Side-chain changes in an antibody Fv designed against small, acid-soluble spore protein I

The target is small, acid-soluble spore protein I from Bacillales.

Target sequence: MDLNLRHAIMQNVANNTKEQLEDTIEDAIQRGEEKYLPGLGVLFEAIWNHASEQQKDEMLATLEQAVKQQA

Starting Fv, numbered sequentially along each chain: VH: QVQLVQSGAEVKKPGASVKVSCKASGYDITKYYQNWMRQAPGQGLEWMGWILQLRGRIKYADKFQGRVTFTLDTSISTAYMELSRLRSDDTAVYYCARGPLSLKGAPDYWGQGTLVTVSS VL: DVVMTQSPLSLPVTLGQPASISCRSSQSVLDFMGDTILHWYLQKPGQSPQLLIYKVSNRASGVPDRFSGSGSGTDFTLKISRVEAEDVGVYYCMQSQQHPFTFGQGTKLEIK

Co-folded model of the target and the binder:
Amino acid sequence: MDLNLRHAIMQNVANNTKEQLEDTIEDAIQRGEEKYLPGLGVLFEAIWNHASEQQKDEMLATLEQAVKQQA
Amino acid sequence: QVQLVQSGAEVKKPGASVKVSCKASGYDITKYYQNWMRQAPGQGLEWMGWILQLRGRIKYADKFQGRVTFTLDTSISTAYMELSRLRSDDTAVYYCARGPLSLKGAPDYWGQGTLVTVSS
Amino acid sequence: DVVMTQSPLSLPVTLGQPASISCRSSQSVLDFMGDTILHWYLQKPGQSPQLLIYKVSNRASGVPDRFSGSGSGTDFTLKISRVEAEDVGVYYCMQSQQHPFTFGQGTKLEIK
């Protein structure tokens, strides 16, 4: 359900190990289907909300580099 | 046309190693999962793992960790599976199979199989 | 590990009649977006396995429409609407939601 997408995604991965989460992310990216983008978004939100300031800084540096290479 | 052609049957003694080849044609093996399965005589199928060149990743089923090695020779479009310290219960037909570029995708094209017999 | 359990293990069928094979997973095979990562294979006598159905209900290329798959949760079914002689072999369900990928024990379909 759209109203509870965050809850549904987090519930579906609640028992995933670190390795299973890596596999989930890799599979979703490899498929390239639009319907998986909201799921990846929820996982990123979870990472961001639990990351330290140093981890956020590293992620932002990586993202800045990726965005600059886009165009 | 996608095709996977495997090396011929092998007879080995316990403690030896075997290396099975799988030559791919009709697709770029660097961009698809190369899976390995086996099937003991009269038994079902068992997944051994996969290798993906594109991401430089390999996954071995825990049961085979430490005894199995997957490699690719991309110059001849060939995947290899080597299983060491062979036991009699390693007697099986070994299959390679292509998986789509999706980690959880179903292996779709299979090689013809390679019988490996381990006997004392 | 996810254990895949098939029933029946032996399935004699009269030519032209329907057939149904059940598969049960010991735990969910649902991915994070709700797709169910459950597949079906046929291994004809003397041949390597061939993909029939992927993700519960999607027929692989070249597979006749008399083959259909269904199911949800942990219970899945492969149906053949009218069995033909070429359908003889061993059917396996398989999950690739999590490592290790696992197969059911197989269902041997025979014409009686």

Every structure and outcome here is a prediction model's reading of the interface, and none is a laboratory measurement.

Round 1. Heavy-chain leucine 101, in CDR-H3, is mutated to threonine, and the predicted effect is negative. The leucine rests against target Gln30, whereas threonine meets it through a backbone hydrogen bond. New contacts appear elsewhere, but heavy-chain Leu103 and Lys104 lose backbone hydrogen bonds to target Gln30 and Asp27, respectively. A side chain that branches next to the backbone may unsettle this loop. The starting design remains the parent sequence.

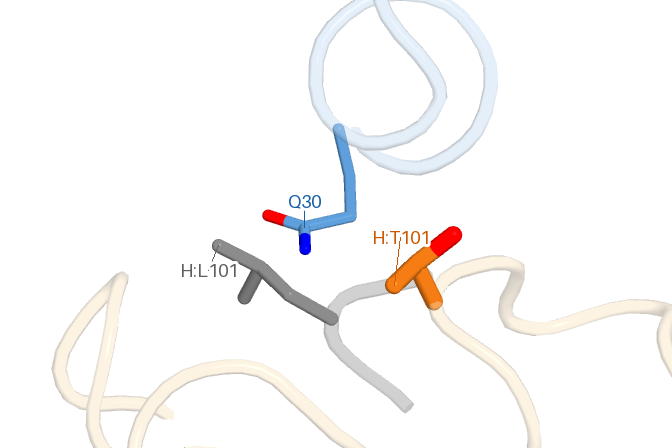
Heavy-chain leucine 101 to threonine beside target Gln30, with the old side chain gray, the new one orange and target residues blue. Here and below, any dashes link polar atoms that lie close in one sampled model; a bond that most other predictions lack is treated as absent in the text.

Round 2. Changing light-chain phenylalanine 32 to aspartate, in CDR-L1, is expected to hurt greatly. The ring lies in a largely nonpolar patch formed by target Val13, Thr24, Ala28, Tyr36, Gly39, Leu40 and Leu43. With aspartate, the Fv can no longer be placed reliably on the target. A carboxylate probably pays heavily for shedding water here while filling little of the space.

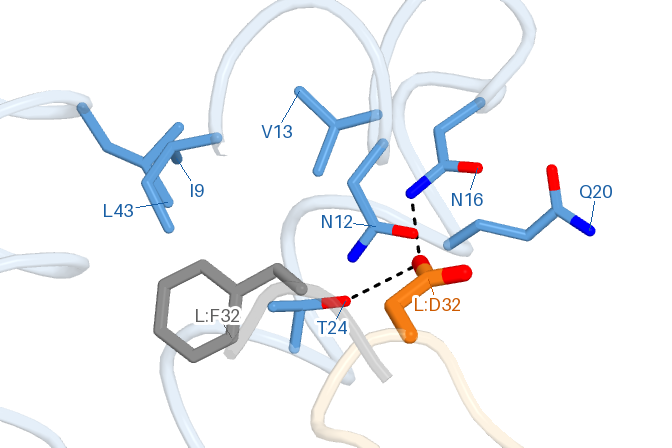
Light-chain phenylalanine 32 to aspartate, with target Ile9, Asn12, Val13, Thr24 and Leu43.

Round 3. The mutation of light-chain phenylalanine 32 to leucine is computed to be favorable. Leucine keeps the backbone hydrogen bond to target Asn12 and the contacts with Thr24, Gly39 and Leu43. It gives up the ring's other partners but reaches target Ile9, while light-chain Asp31 settles against target Tyr36. A compact aliphatic group seems to fit the patch better than a broad ring. This variant becomes the parent sequence.

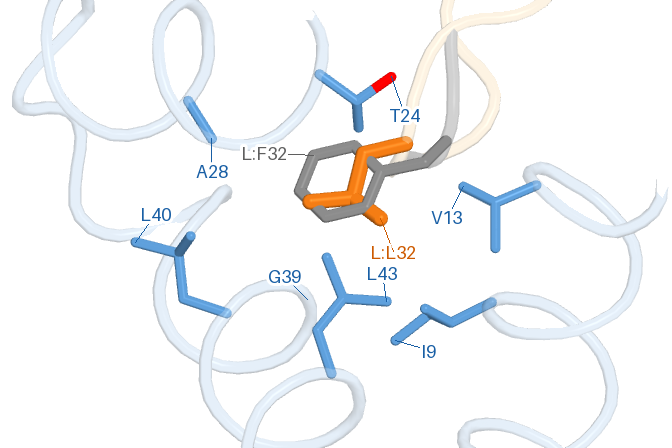
Light-chain phenylalanine 32 to leucine among target Ile9, Val13, Thr24, Ala28, Gly39, Leu40 and Leu43.

Round 4. In CDR-H2, heavy-chain arginine 57 to glycine has a negative predicted effect. Arginine forms a salt bridge with target Asp23, and glycine makes no lasting contact in its place. Losing a positive partner for this acidic stretch of helix is the simplest explanation, so the parent sequence keeps its arginine.

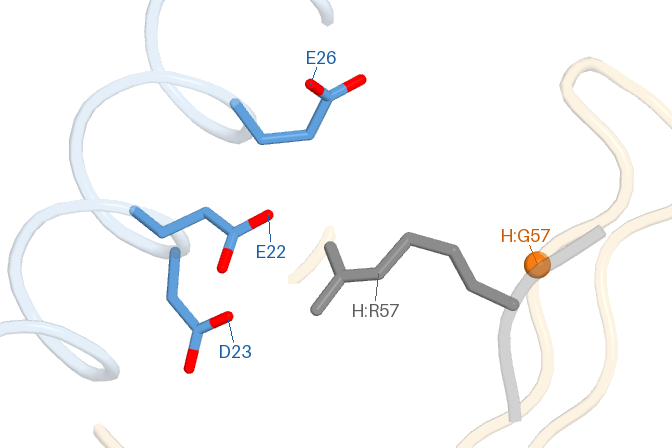
Heavy-chain arginine 57 to glycine, facing target Glu22, Asp23 and Glu26.

Round 5. Light-chain methionine 33 to tryptophan, in CDR-L1, is computed to be strongly unfavorable. Methionine lies against target Ile9, Lys35 and Tyr36, but the variant yields no dependable arrangement of the complex. The large, rigid indole may be unable to fit where a slimmer nonpolar side chain does.

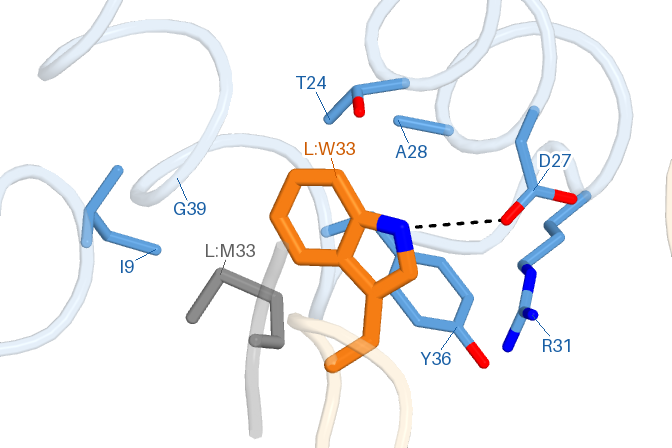
Light-chain methionine 33 to tryptophan, with target residues including Ile9, Arg31, Tyr36 and Gly39.

Round 6. For heavy-chain glycine 105 to lysine, in CDR-H3, the predicted effect is strongly negative. Glycine has no consistent partner, while lysine forms a salt bridge with target Asp27. However, heavy-chain Leu103 loses its side-chain contacts with target Asp23 and Asp27, along with its backbone hydrogen bond to Asp27. The new charge pair apparently comes at the expense of the loop's existing fit.

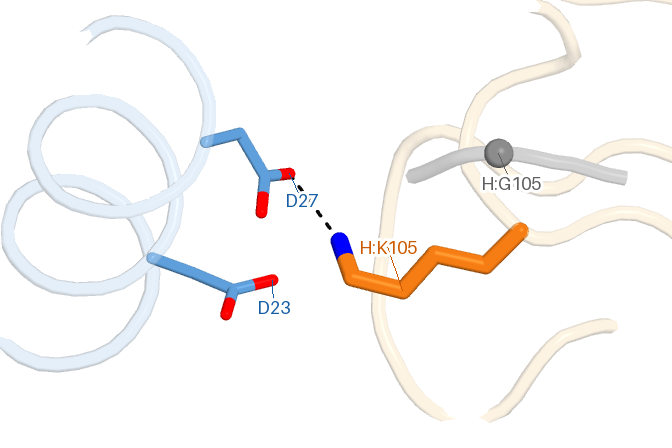
Heavy-chain glycine 105 to lysine near target Asp23 and Asp27.

Round 7. Mutating light-chain aspartate 31 to tryptophan, in CDR-L1, is expected to hurt badly. The aspartate sits near the like charge of target Asp27, but it also touches target Tyr36 and hydrogen-bonds to it. With tryptophan, the model cannot settle on a binding mode. Added bulk and the loss of that polar partner probably outweigh any relief from repulsion.

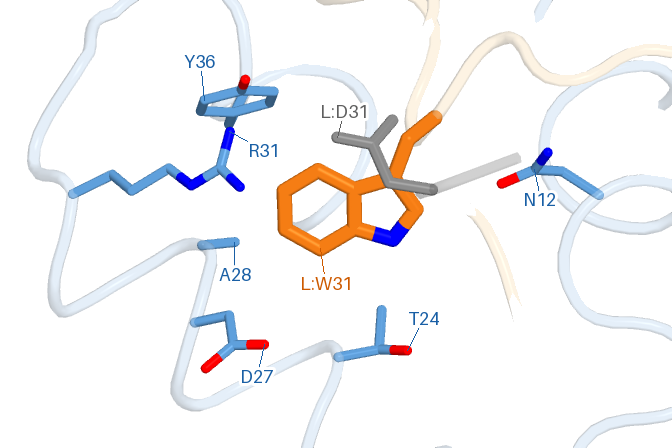
Light-chain aspartate 31 to tryptophan, shown with target Asn12, Thr24, Asp27, Arg31 and Tyr36.

Round 8. Heavy-chain leucine 103 to tyrosine, in CDR-H3, is computed to be highly unfavorable. Leucine lies across target Asp23 and Asp27 and makes backbone hydrogen bonds with Asp27 and Gln30. Tyrosine holds none of these steadily, and neighboring heavy-chain Lys104 loses its hydrogen bonds to target Thr24 and Asp27. The larger ring may keep the loop from seating against the helix.

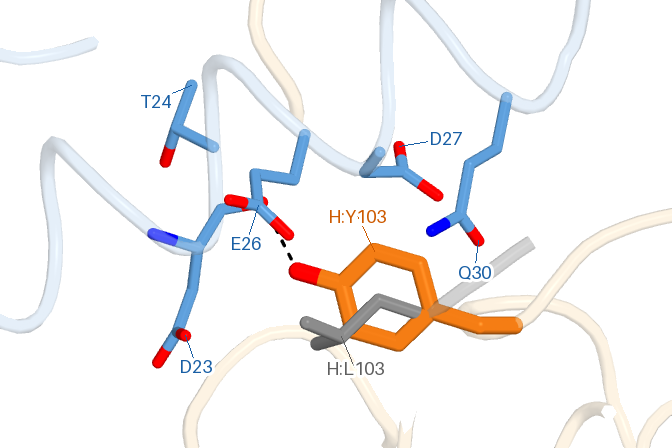
Heavy-chain leucine 103 to tyrosine alongside target Asp23, Thr24, Glu26, Asp27 and Gln30.

Round 9. The predicted effect of heavy-chain leucine 103 to glutamate is strongly negative. Leucine's close fit over target Asp23 and Asp27 gives way to a complex too uncertain to interpret. Glutamate would bring a negative charge up to those two carboxylates, making repulsion a likely cause. Leucine stays in the parent sequence.

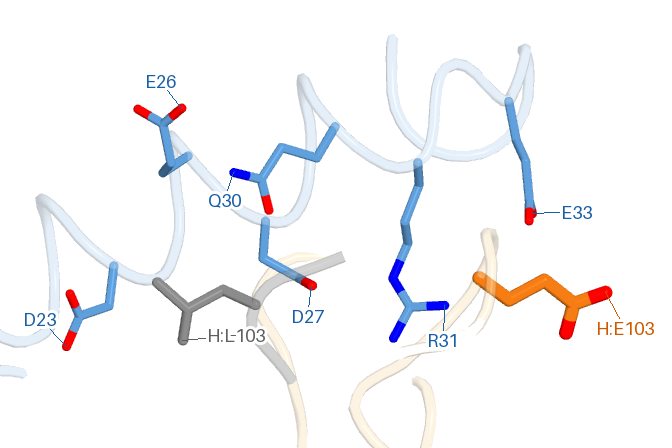
Heavy-chain leucine 103 to glutamate, with the variant laid onto the earlier design's pose near target Asp23, Glu26, Asp27 and Gln30.

Round 10. Heavy-chain serine 102 to threonine, in CDR-H3, is expected to make little difference. Serine only grazes target Asp27, Gln30 and Arg31, while threonine leans more fully on Gln30 and Arg31. There seems to be room for an extra methyl group, but the added contact brings no clear predicted benefit, and the parent sequence retains serine.

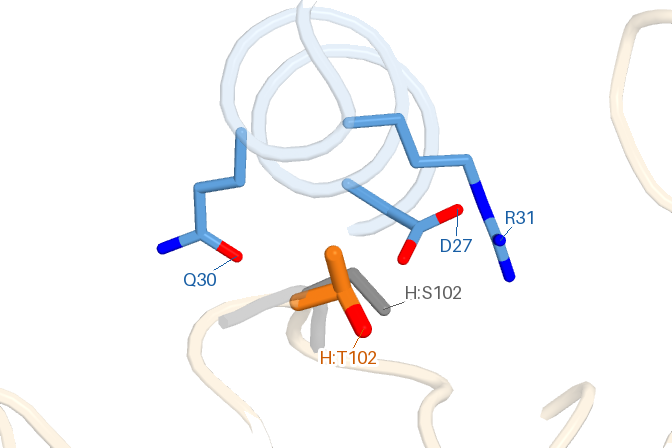
Heavy-chain serine 102 to threonine beside target Asp27, Gln30 and Arg31.

Round 11. In CDR-H2, mutating heavy-chain lysine 59 to asparagine is computed to be very unfavorable. Lysine makes a salt bridge with target Glu19, and with asparagine the placement of the Fv becomes uncertain. The shorter, neutral amide cannot replace that ion pair, which may be important for orienting the heavy chain.

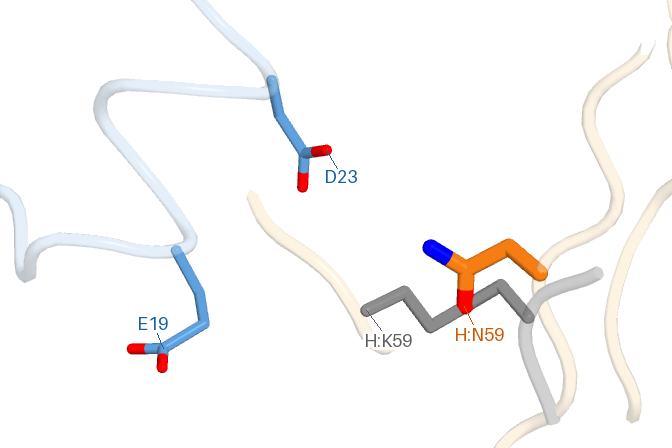
Heavy-chain lysine 59 to asparagine, with target Glu19 and Asp23.

Round 12. Light-chain glycine 34 to glutamate, in CDR-L1, is expected to hurt severely. Glycine merely brushes target Asn12, yet the variant has no trustworthy docked structure. So slight a contact does not explain the result. The loop may need glycine's backbone freedom or its lack of a side chain.

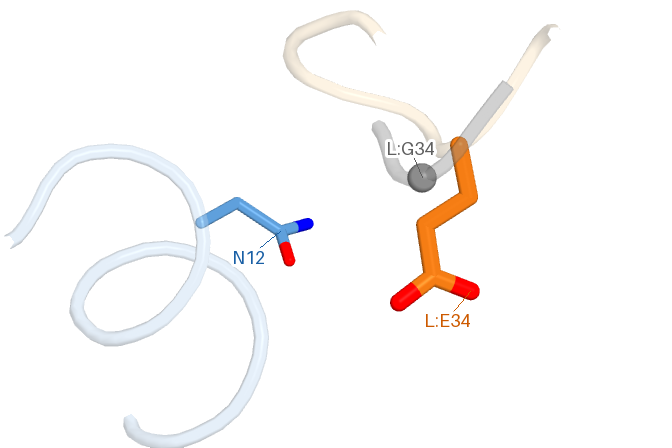
Light-chain glycine 34 to glutamate near target Asn12.

Round 13. With heavy-chain serine 102 mutated to glutamate, the predicted effect is sharply negative. Serine's glancing contacts are replaced by a backbone hydrogen bond to target Arg31, without a salt bridge. Other heavy-chain contacts shift, and heavy-chain Leu103 loses both its contact with target Asp23 and its backbone hydrogen bond to Asp27. Since threonine is tolerated, glutamate's length or charge is the likely problem.

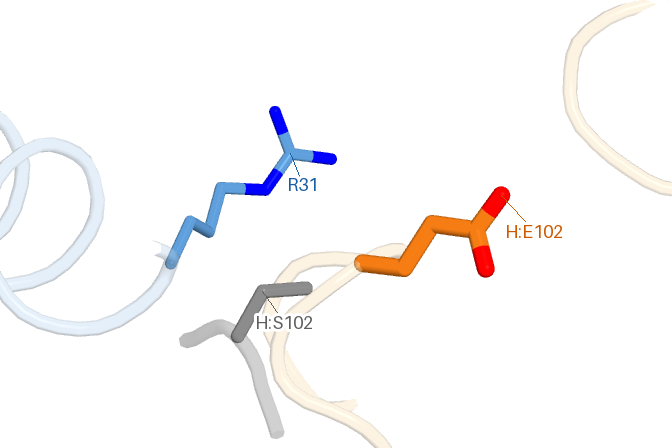
Heavy-chain serine 102 to glutamate beside target Arg31, with the old binder laid onto the new pose.

Round 14. Light-chain methionine 33 to isoleucine is expected to help. Isoleucine stays against target Lys35 and Tyr36 but no longer reaches Ile9. Light-chain Leu32 gains contact with target Leu40, and heavy-chain Ser102 with target Arg31. In exchange, light-chain Asp35 loses its hydrogen bond to target Tyr36, and light-chain Lys55 nears the like charge of target Lys35. The more compact side chain may let the loop sit more snugly. The mutation joins Leu32 in the parent sequence.

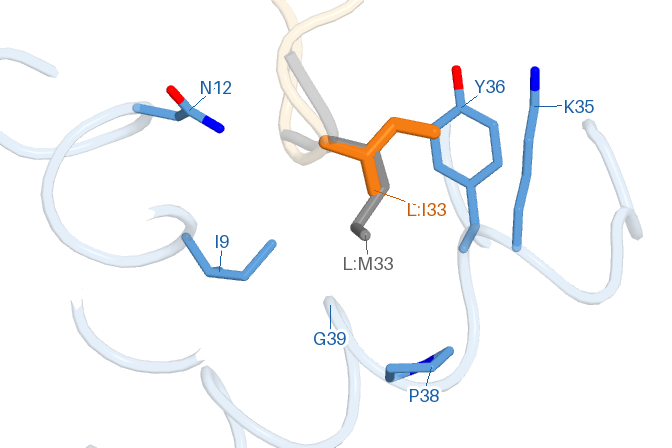
Light-chain methionine 33 to isoleucine among target Ile9, Asn12, Lys35, Tyr36, Pro38 and Gly39.

Round 15. Heavy-chain leucine 101 to isoleucine is computed to be strongly unfavorable. In this parent sequence, leucine only skims target Gln30 and Arg31, whereas isoleucine presses against both. Despite some gains elsewhere, heavy-chain Tyr33, Ser102 and Leu103 lose their packing with target Gln30, Arg31 and Asp23, respectively. Isoleucine and threonine both branch at the beta carbon, suggesting that this shape suits the position poorly.

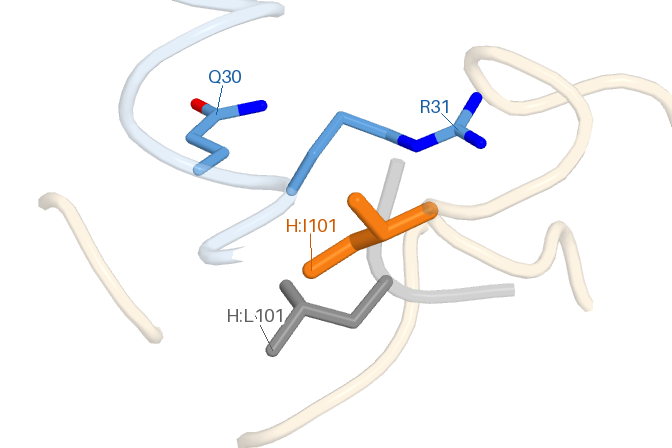
Heavy-chain leucine 101 to isoleucine near target Gln30 and Arg31, with the old binder superimposed on the new pose.

Round 16. Changing heavy-chain glycine 105 to glutamine has a strongly negative predicted effect. Glycine here makes only faint contact with target Asp27 and Arg31. Glutamine adds a hydrogen bond to Asp27, but the heavy-chain contacts rearrange, and heavy-chain Leu103 again comes away from target Asp23. As both a charged and a neutral side chain fare poorly, limited space or backbone geometry is a plausible cause.

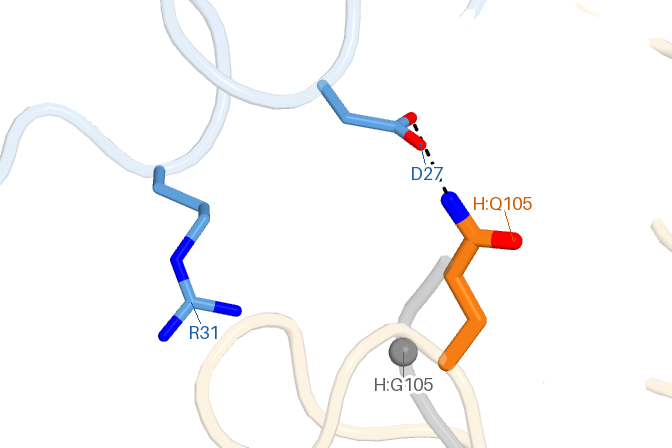
Heavy-chain glycine 105 to glutamine, with target Asp27 and Arg31.

Round 17. Light-chain aspartate 31 to tyrosine is expected to hurt greatly. Aspartate touches and hydrogen-bonds to target Tyr36, while the variant cannot be positioned with any assurance. Together with the tryptophan result, this suggests that a large aromatic group does not fit here, even one able to form hydrogen bonds. The parent sequence is unchanged.

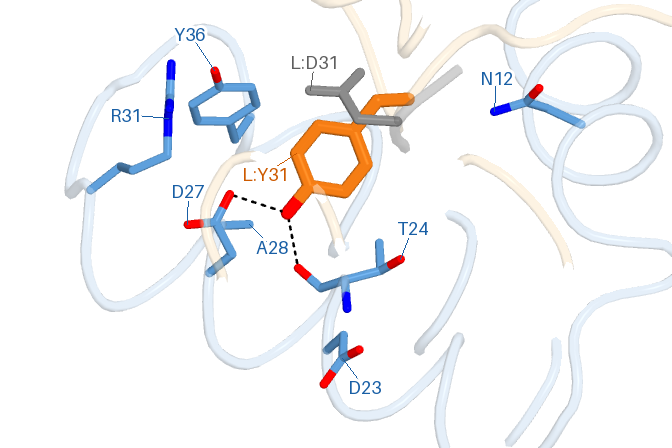
Light-chain aspartate 31 to tyrosine, with target residues including Asn12, Asp27, Arg31 and Tyr36.

The best design carries two mutations, light-chain phenylalanine 32 to leucine and light-chain methionine 33 to isoleucine. It is computed to be far more favorable than the start, although its interface is predicted with only moderate confidence.

Final sequence: VH: QVQLVQSGAEVKKPGASVKVSCKASGYDITKYYQNWMRQAPGQGLEWMGWILQLRGRIKYADKFQGRVTFTLDTSISTAYMELSRLRSDDTAVYYCARGPLSLKGAPDYWGQGTLVTVSS VL: DVVMTQSPLSLPVTLGQPASISCRSSQSVLDLIGDTILHWYLQKPGQSPQLLIYKVSNRASGVPDRFSGSGSGTDFTLKISRVEAEDVGVYYCMQSQQHPFTFGQGTKLEIK

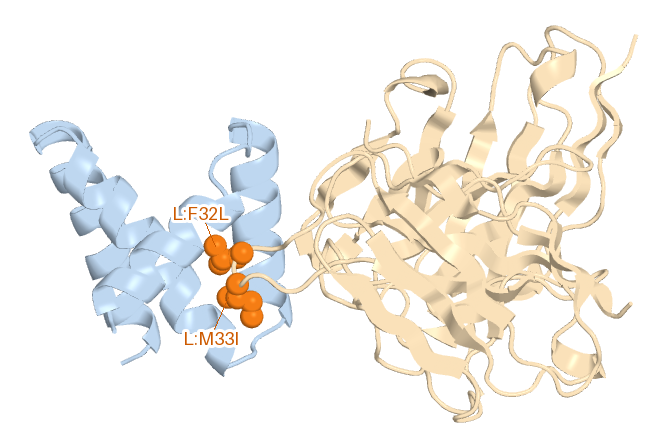
The whole final complex, with the target pale blue, the binder pale orange and the side chains that differ from the start as orange spheres.

Against this target, the predictions favor compact aliphatic side chains in CDR-L1. Light-chain Leu32 occupies the patch around target Ile9, Thr24, Gly39, Leu40 and Leu43, while light-chain Ile33 lies against target Lys35 and Tyr36. Aspartate is preferred at light-chain position 31, despite a nearby like charge, and glycine at 34.

Along the target's acidic helix, the predictions favor long, positive side chains in CDR-H2. Heavy-chain Arg57 and Lys59 pair with target Asp23 and Glu19, and heavy-chain Arg55, which is not varied, pairs with target Glu26. In CDR-H3, they favor keeping Leu103 and Lys104 seated against target Asp27, with leucine at heavy-chain position 101, serine or threonine at 102, and glycine at 105.

The predictions disfavor large aromatics at light-chain 31 and 33 or heavy-chain 103, acidic groups at light-chain 32 and 34 or heavy-chain 102 and 103, and beta branching at heavy-chain 101. They also weigh against adding a salt bridge or hydrogen bond when it costs CDR-H3 its fit to the helix.